Nanobody design against the Hypp6079 protein

A glycine just past the end of a helix marks this site on the Hypp6079 protein. It begins a short loop leading to a further helical stretch, where leucines lie among lysines and arginines. The binder is a nanobody (VHH). All structures and binding outcomes here are a model's predictions, and none has been measured in an experiment.

Target sequence, possibly one domain of the protein: MSKRLHRHADCLRVLSKANPKLRKAILSSVPNDLLKSICDCSHNVLSGNIRLTPGQKRGLSRHKNTLRQLSNKKIPLSRKRRTLIQKGGFLSLLLSPIISAITSLFGGRK

Starting nanobody: QVQLVESGGGLVQAEGSLRLSCLVSGDNTSLWNVGWYRQAPGKQREFVARIILFDDTEYADSVRGRFTISKDNSKKTLYLQMGSLQPEDTAVYYCRLNQGGTYWGQGTQVTVSS

Folding the sequences together gives this model.
Amino acid sequence: MSKRLHRHADCLRVLSKANPKLRKAILSSVPNDLLKSICDCSHNVLSGNIRLTPGQKRGLSRHKNTLRQLSNKKIPLSRKRRTLIQKGGFLSLLLSPIISAITSLFGGRK
Amino acid sequence: QVQLVESGGGLVQAEGSLRLSCLVSGDNTSLWNVGWYRQAPGKQREFVARIILFDDTEYADSVRGRFTISKDNSKKTLYLQMGSLQPEDTAVYYCRLNQGGTYWGQGTQVTVSS
């Protein structure tokens, strides 16, 4: 897990539990560094760095194209912000296992 | 808890073909973030190909277009179809799984004669 994920862990926790109105407000105003942390979450999930339950995999599979977009470094952050604002209903599915992994990784060194 | 067993290596002439298999066993294991690495004598182990979450495939540039990675979930088996083989493809090929932890197989030797 990156220093960026640590730096934003509290905001990611808030975002994962936010209702749609609050989520859109947060996503509209957050700095690029937080946006990059959400993109890091997508990359870690797709690359197998995060343990997922079968239910988490199934839930995330409905959003695989968005996860691919967030993980693609060639796509500008402004487009990713727009996508997250419009299609951000999956964020709790993405962020939950990441938040759990942050806690677990501090118990052991990589 | 997770075991990877490679097979299908052997001696083949240049321009030939070979198919490697990797049997993945262990509880609650599914075939994602599984792939192939190789190590030639005197060289570092290098990435060849992998299947990541949602079945996207990734290939090293040196094998793109010649090698095809695939899987059979019911048999818990990962495959590497190697075509247009060249002497520089000679290596021990290793199966790797990374799902919050990394597991390696023992390797299978591929030797391509000129």

Numbering runs sequentially along each chain and follows no antibody scheme. Every substitution is in the binder, and each mutant is built on and compared with the running best, initially the starting nanobody.

The first mutant changes Leu53 to Arg in CDR2. The leucine packs against target Val45, Leu46 and Lys57, and its backbone hydrogen bonds to that of Leu46. Predicted affinity is much lower, and the model cannot place the complex reliably. A positive charge probably suits neither the hydrophobic residues nor the nearby lysine.

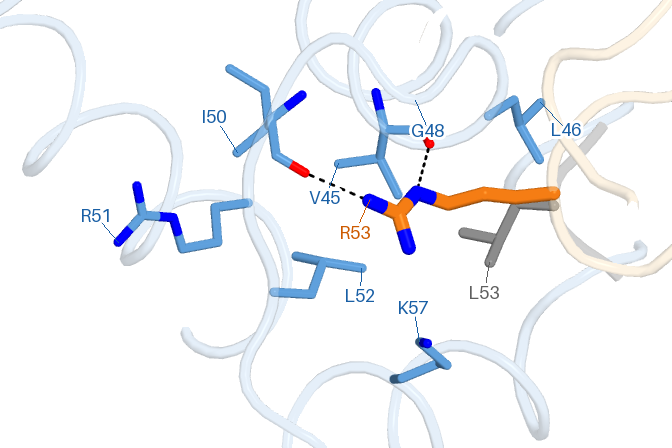
Leu53 to Arg near target Val45, Leu46 and Lys57, with the old side chain gray, the new one orange and target residues blue. Only one of the repeated predictions is pictured each time, with dashes for its possible hydrogen bonds; the discussion ignores those that don't recur across predictions.

Arg50 to Leu replaces a CDR2 residue that only grazes target Ser47. This mutant is a poorer predicted binder and has no dependable pose. So faint an original contact does not explain the loss.

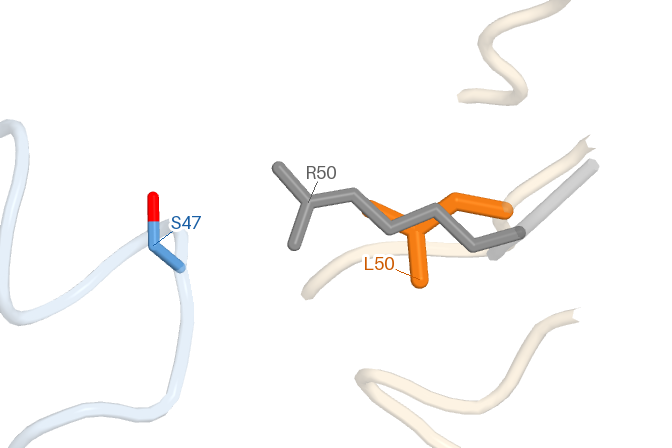
Arg50 to Leu beside target Ser47.

Leu53 to Tyr is paired with Asp56 to Glu, also in CDR2. The leucine rests on target Val45, Leu46 and Lys57, while the aspartate forms a salt bridge with target Arg68. The pair ranks far lower, and its binding geometry is uncertain. Both side chains grow, so either could disturb the fit.

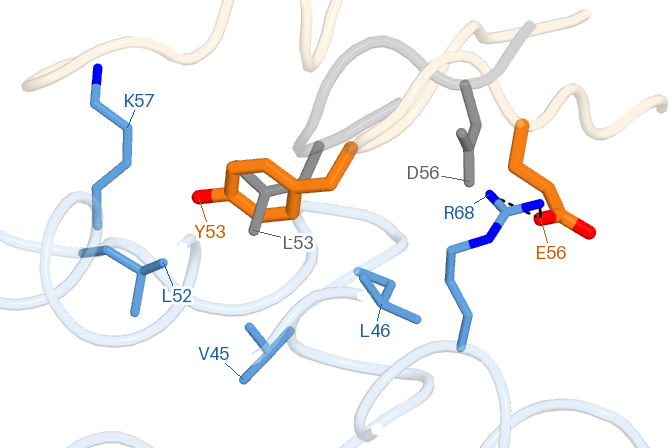
Leu53 to Tyr and Asp56 to Glu, with target Val45, Leu46, Lys57 and Arg68.

In CDR1, Ser30 to Asp alters a residue in marginal contact with target Lys57. The mutant is expected to be a stronger binder and becomes the running best. Asp30 forms a salt bridge with the lysine, and this pairing of opposite charges is the likely gain.

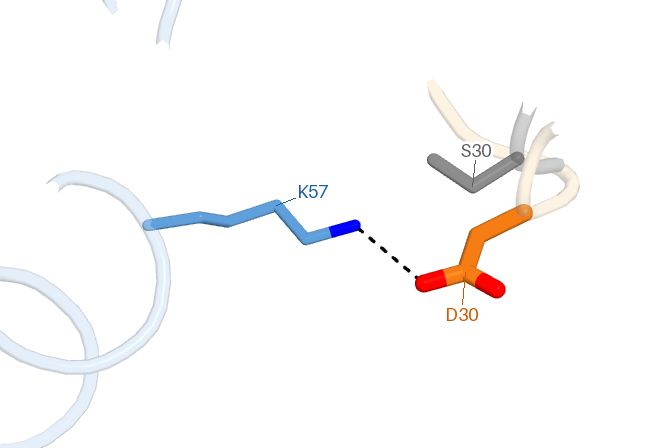
Ser30 to Asp beside target Lys57.

Gly100 to Tyr adds a ring where the CDR3 backbone hydrogen bonds to the backbone of target Gly48. Predicted affinity falls sharply, and no convincing pose emerges. Two glycines let the chains approach closely, which probably leaves little room for a large side chain.

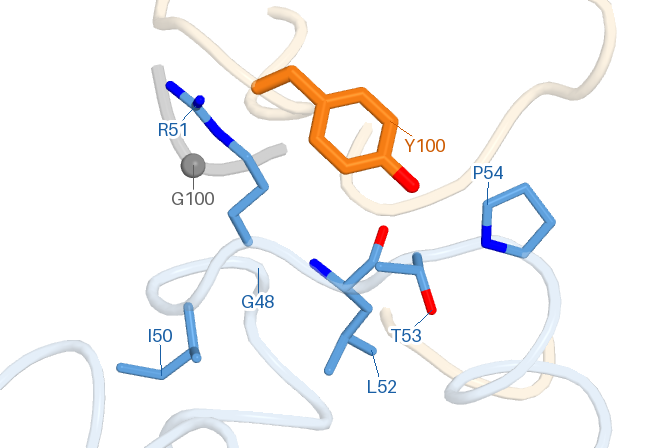
Gly100 to Tyr, laid onto the earlier design's pose, near target Gly48, Ile50 and Arg51.

Asp56 to Gly removes the side chain that packs on target Arg68 and forms a salt bridge with it. The result is a poorer predicted binder. Glycine hardly reaches the arginine, and binder Leu53 also loses contact with target Lys57. The missing charge pair is the simplest explanation.

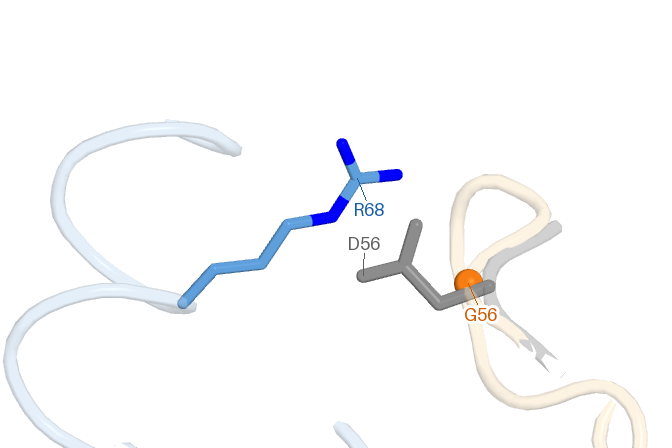
Asp56 to Gly beside target Arg68.

Leu53 to Phe puts an aromatic ring in place of the leucine that touches target Leu46 and Lys57 and shares a backbone hydrogen bond with Leu46. It ranks lower. The ring also reaches target Val45, Leu52 and Leu60, but the backbone bond disappears. Elsewhere the binder gains some contacts while losing the Asp30 salt bridge and the packing of Ile52 and Phe54 on target Leu46 and Leu60, respectively. The extra bulk seems to unsettle its neighbors.

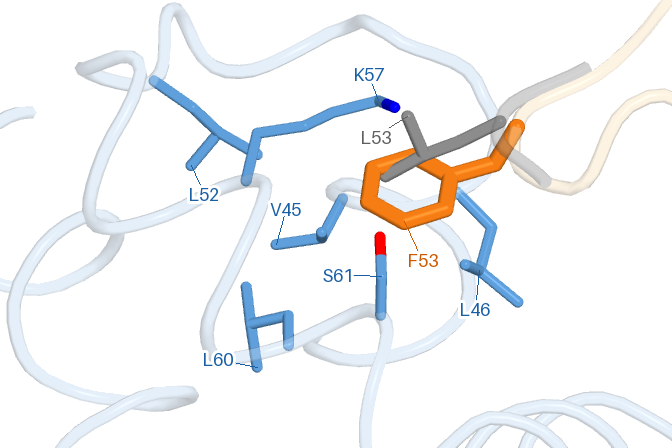
Leu53 to Phe among target Val45, Leu46, Leu52, Lys57 and Leu60.

Asn33 to Val changes a CDR1 residue lying against target Ser47 and Gly48. This mutant is expected to be a much stronger binder and takes over as the running best. Valine keeps the same partners, while binder Trp32 gains packing on target Leu52 and binder Asn98 on target Gly48. The Asp30 salt bridge is lost. A compact nonpolar side chain may seat better here, since it avoids the cost of burying a polar amide.

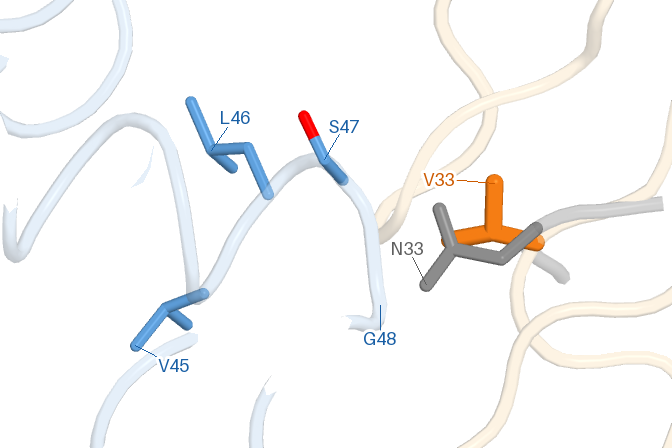
Asn33 to Val near target Ser47 and Gly48.

Leu53 to Trp comes with Asp56 to Tyr, replacing the leucine on target Val45, Leu46 and Lys57 and the aspartate paired with target Arg68. Predicted affinity is far lower. Tryptophan keeps the backbone bond and extends to target Leu52 and Leu60, and the Asp30 salt bridge returns, but binder Phe54 shifts from target Leu60 to Leu67. Tyr56 touches Arg68 without a salt bridge. Crowding and lost charge may both contribute.

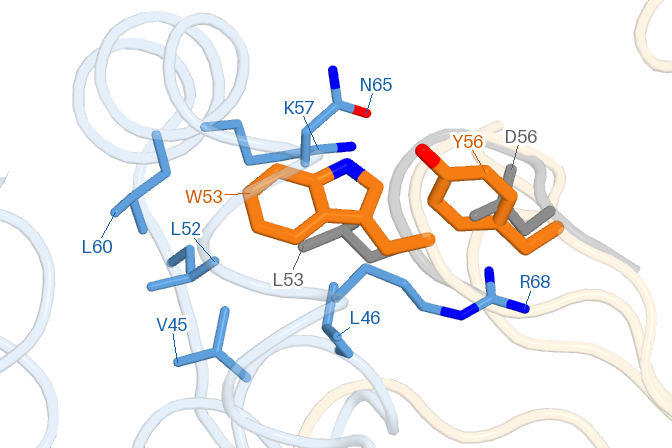
Leu53 to Trp and Asp56 to Tyr, with target Leu46, Leu52, Leu60 and Arg68.

Another mutant combines Leu53 to Phe with Gly100 to Leu. The original residues make backbone hydrogen bonds to target Leu46 and Gly48, respectively. The combination is a far poorer predicted binder, with no trustworthy pose. Phe53 has already ranked lower alone, and leucine may additionally obstruct the close approach of CDR3.

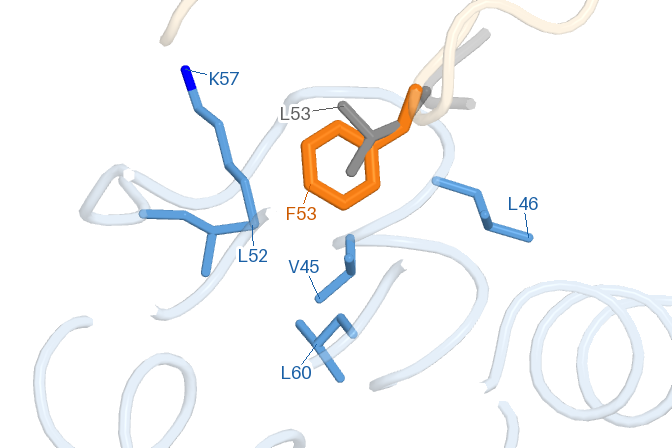
Leu53 to Phe near target Val45, Leu46 and Lys57.

Asn28 to Gly affects a CDR1 residue with no consistent target contact. Predicted affinity is essentially unchanged, and the running best stays. Glycine makes no lasting contact either, as fits a position outside the interface.

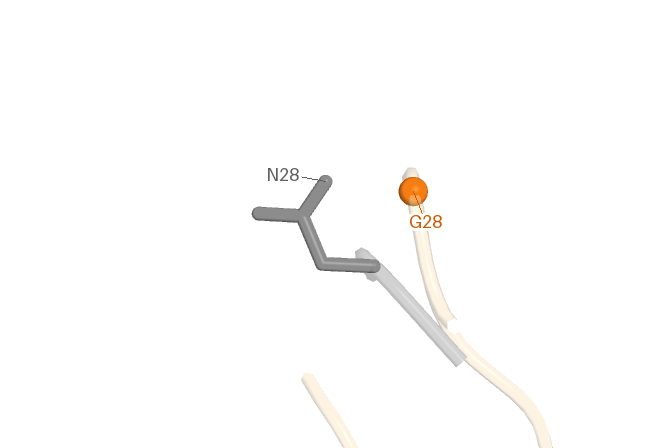
Asn28 to Gly, with no target residue close enough to draw.

Phe54 to Asn exchanges the CDR2 ring that lies across target Leu46, Leu60, Ser61 and Lys64 for a small amide. The mutant ranks much lower, and the model finds no reliable arrangement. Asparagine probably cannot cover the leucines and the lysine's hydrocarbon stem as a ring does.

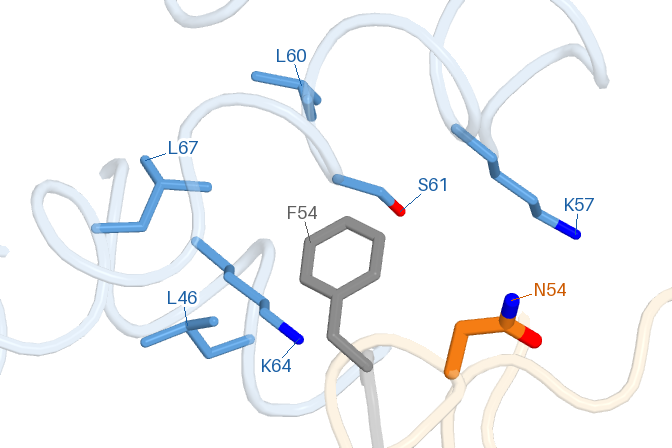
Phe54 to Asn among target Leu46, Leu60, Ser61 and Lys64.

Leu53 to Tyr is now made alone, at the contact with target Val45, Leu46 and Lys57. It is expected to be a weaker binder. Tyrosine retains those partners and the backbone bond and adds target Leu52. Binder Phe54 gains target Leu67, while binder Asp56 stops packing on target Arg68. Again, a larger residue appears to shift CDR2 unfavorably despite touching more surface.

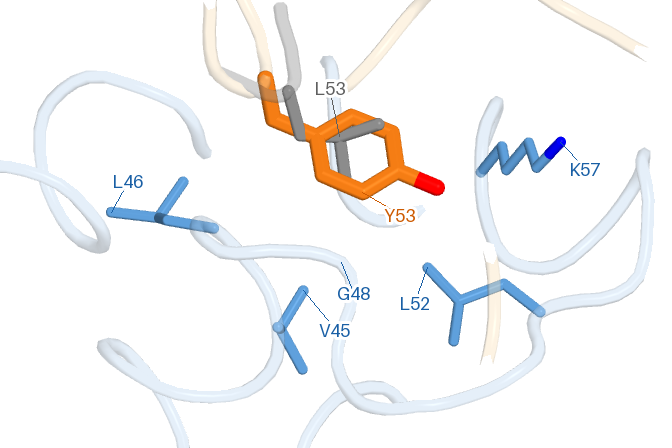
Leu53 to Tyr near target Val45, Leu46, Leu52 and Lys57.

Val33 to Tyr enlarges the residue resting on target Ser47 and Gly48. Predicted affinity drops steeply. Tyrosine keeps both contacts and hydrogen bonds to the backbone of target Val45, but binder Trp32 leaves target Leu52, and binder Asn98 loses its packing on target Gly48 and its hydrogen bond to Asn49. The ring probably holds neighboring residues away from the target loop.

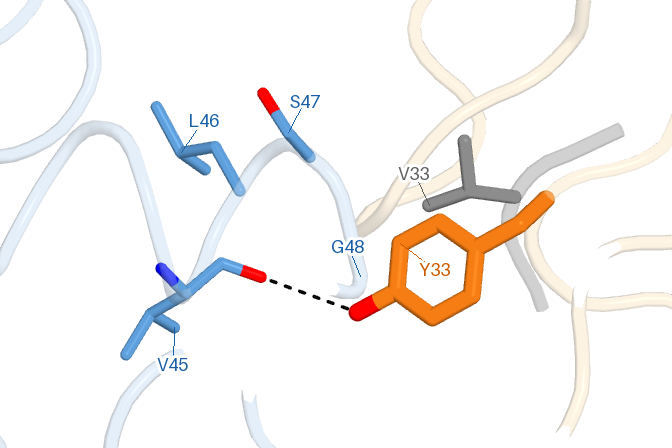
Val33 to Tyr near target Val45, Ser47 and Gly48.

Asp56 to Tyr is combined with Asn98 to Glu in CDR3. The aspartate pairs with target Arg68, and the asparagine packs on target Gly48 and hydrogen bonds to Asn49 and the Ser47 backbone. This mutant ranks lower. Tyr56 packs on target Lys64 and Arg68 and hydrogen bonds to Asn65 and the Lys64 backbone, but has no salt bridge. Glu98 keeps only the packing, and the backbone bond from binder Gly100 to target Gly48 goes too. Either set of losses could be responsible.

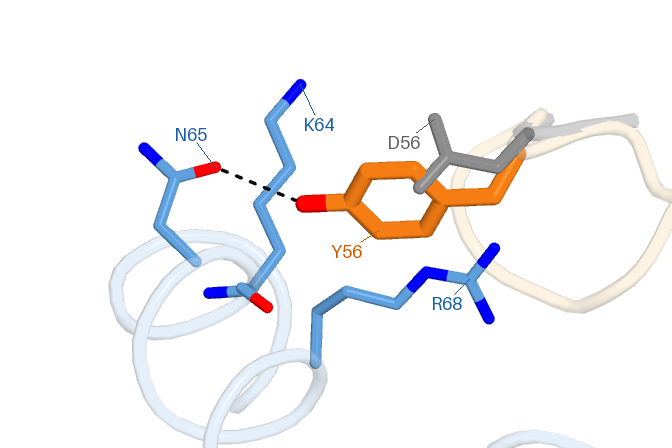
Asp56 to Tyr near target Lys64, Asn65 and Arg68.

Phe54 to Trp widens the ring on target Leu46, Leu60, Ser61 and Lys64. The mutant ranks about level with the running best and is not carried forward. Tryptophan adds target Lys57 and Leu67, and its backbone hydrogen bonds to Arg68, while binder Leu53 loses target Lys57. The patch seems to accept either aromatic residue without rewarding the extra size.

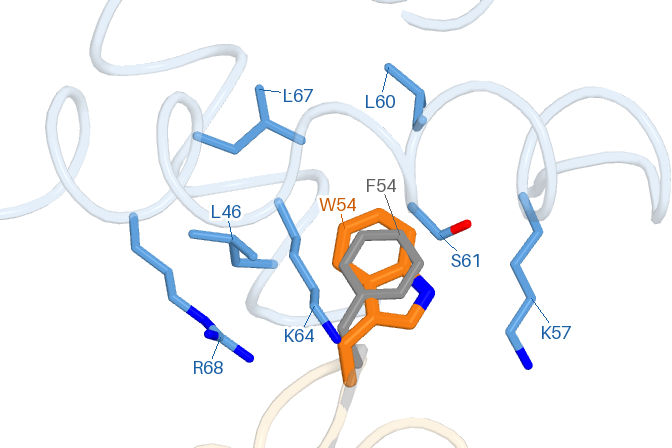
Phe54 to Trp among target Leu46, Lys57, Leu60, Lys64 and Leu67.

Ile52 to Leu in CDR2 accompanies Gln99 to Asn in CDR3. The isoleucine packs on target Leu46, and the glutamine brushes target Gly48 and Arg51. Together they give a better predicted binder, which becomes the running best. Binder Leu52 only skims target Leu46 and Ser47, and Asn99 lightly touches target Gly48, Ile50 and Arg51. These faint contacts do not explain the gain, and neither substitution can be credited alone.

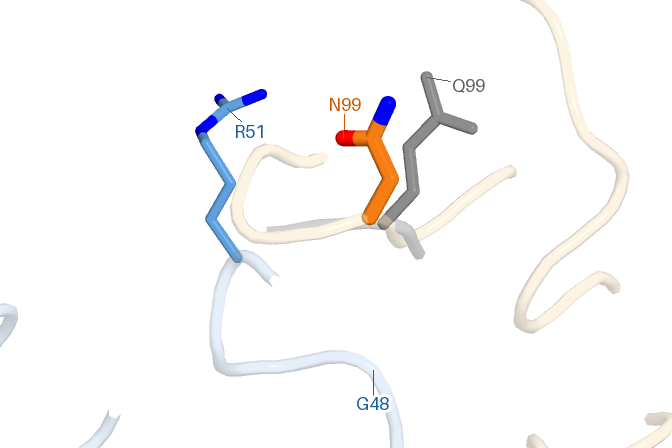
Gln99 to Asn near target Gly48 and Arg51.

Val33 to Phe is paired with Leu52 to Ile, a return to the starting residue. The valine sits on target Ser47 and Gly48, which is close to where the leucine grazes target Leu46 and Ser47. The mutant is expected to be a much weaker binder. Both new residues pack on target Leu46, but binder Asn98 no longer packs on target Gly48, and binder Phe54 loses target Lys57 and its backbone bond to Arg68. The resemblance to Tyr33 suggests crowding by the ring, though the reversion may contribute.

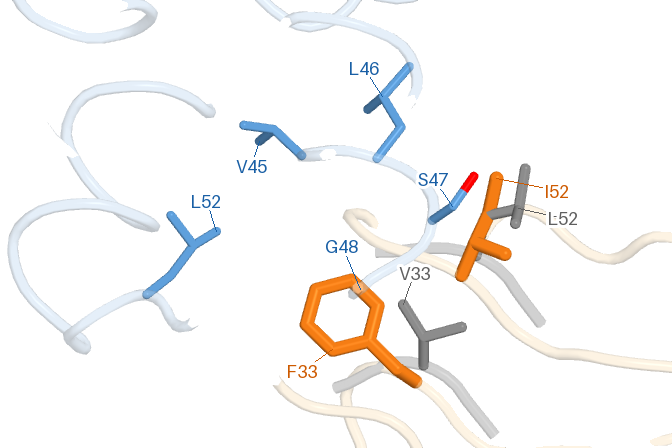
Val33 to Phe and Leu52 to Ile near target Leu46, Ser47 and Gly48.

Trp32 to Tyr shrinks a CDR1 ring that packs on target Lys57. Predicted affinity stays about the same, so tryptophan is retained. Tyrosine makes no stable target contact, while binder Asn98 gains a hydrogen bond to the backbone of target Gly48. The tryptophan contact may be minor, or the new bond may offset its loss.

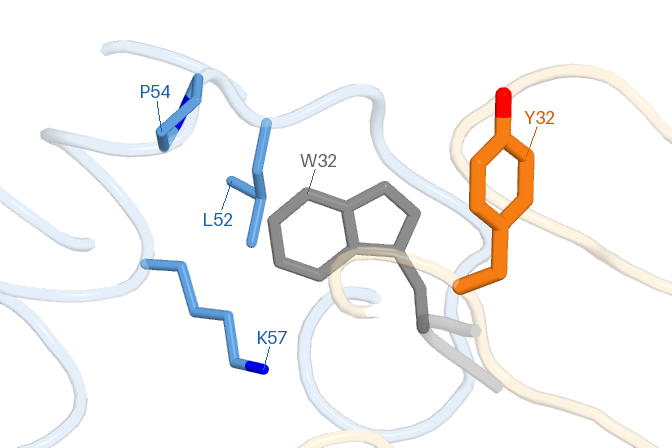
Trp32 to Tyr near target Leu52, Pro54 and Lys57.

The best design overall carries Ser30 to Asp, Asn33 to Val, Ile52 to Leu and Gln99 to Asn. It is a far better predicted binder than the start, and its interface is modelled with confidence.

Final nanobody: QVQLVESGGGLVQAEGSLRLSCLVSGDNTDLWVVGWYRQAPGKQREFVARILLFDDTEYADSVRGRFTISKDNSKKTLYLQMGSLQPEDTAVYYCRLNNGGTYWGQGTQVTVSS

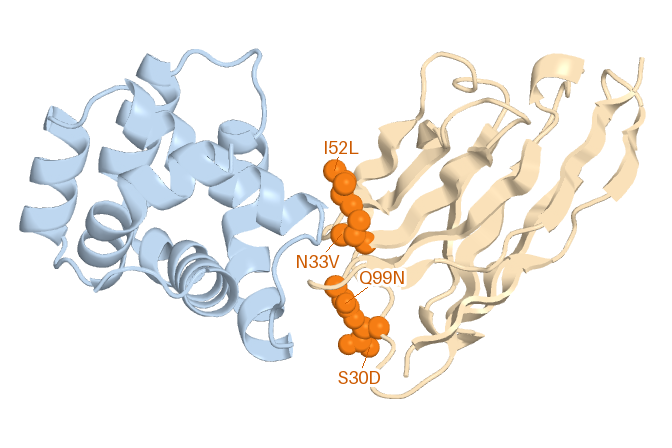
The final complex, with the target pale blue, the binder pale orange and side chains that differ from the start as orange spheres.

The predictions favor a binder that fits closely around target Leu46 and the Gly48 loop. At binder position 53 they favor leucine, packed on target Val45, Leu46 and Lys57 and bonded backbone to backbone with Leu46. Position 54 suits an aromatic ring, phenylalanine or tryptophan, over target Leu46, Leu60 and Lys64, and position 56 suits aspartate opposite target Arg68. Against the target loop, the preferred binder residues are a compact valine at 33, glycine at 100 and, on less direct evidence, asparagine at 98 for its hydrogen bonds.

Binder Asp30 helps when introduced, although its salt bridge is absent from the final model, and binder Leu52 and Asn99 are supported only as a pair. Positions 28 and 32 tolerate the substitutions tried. The predictions argue against bulky side chains at 33 and 100, rings or positive charge at 53, a small polar residue at 54, and giving up Asp56 or Arg50. Extra contact with this target tends not to raise predicted affinity when it displaces neighboring interactions.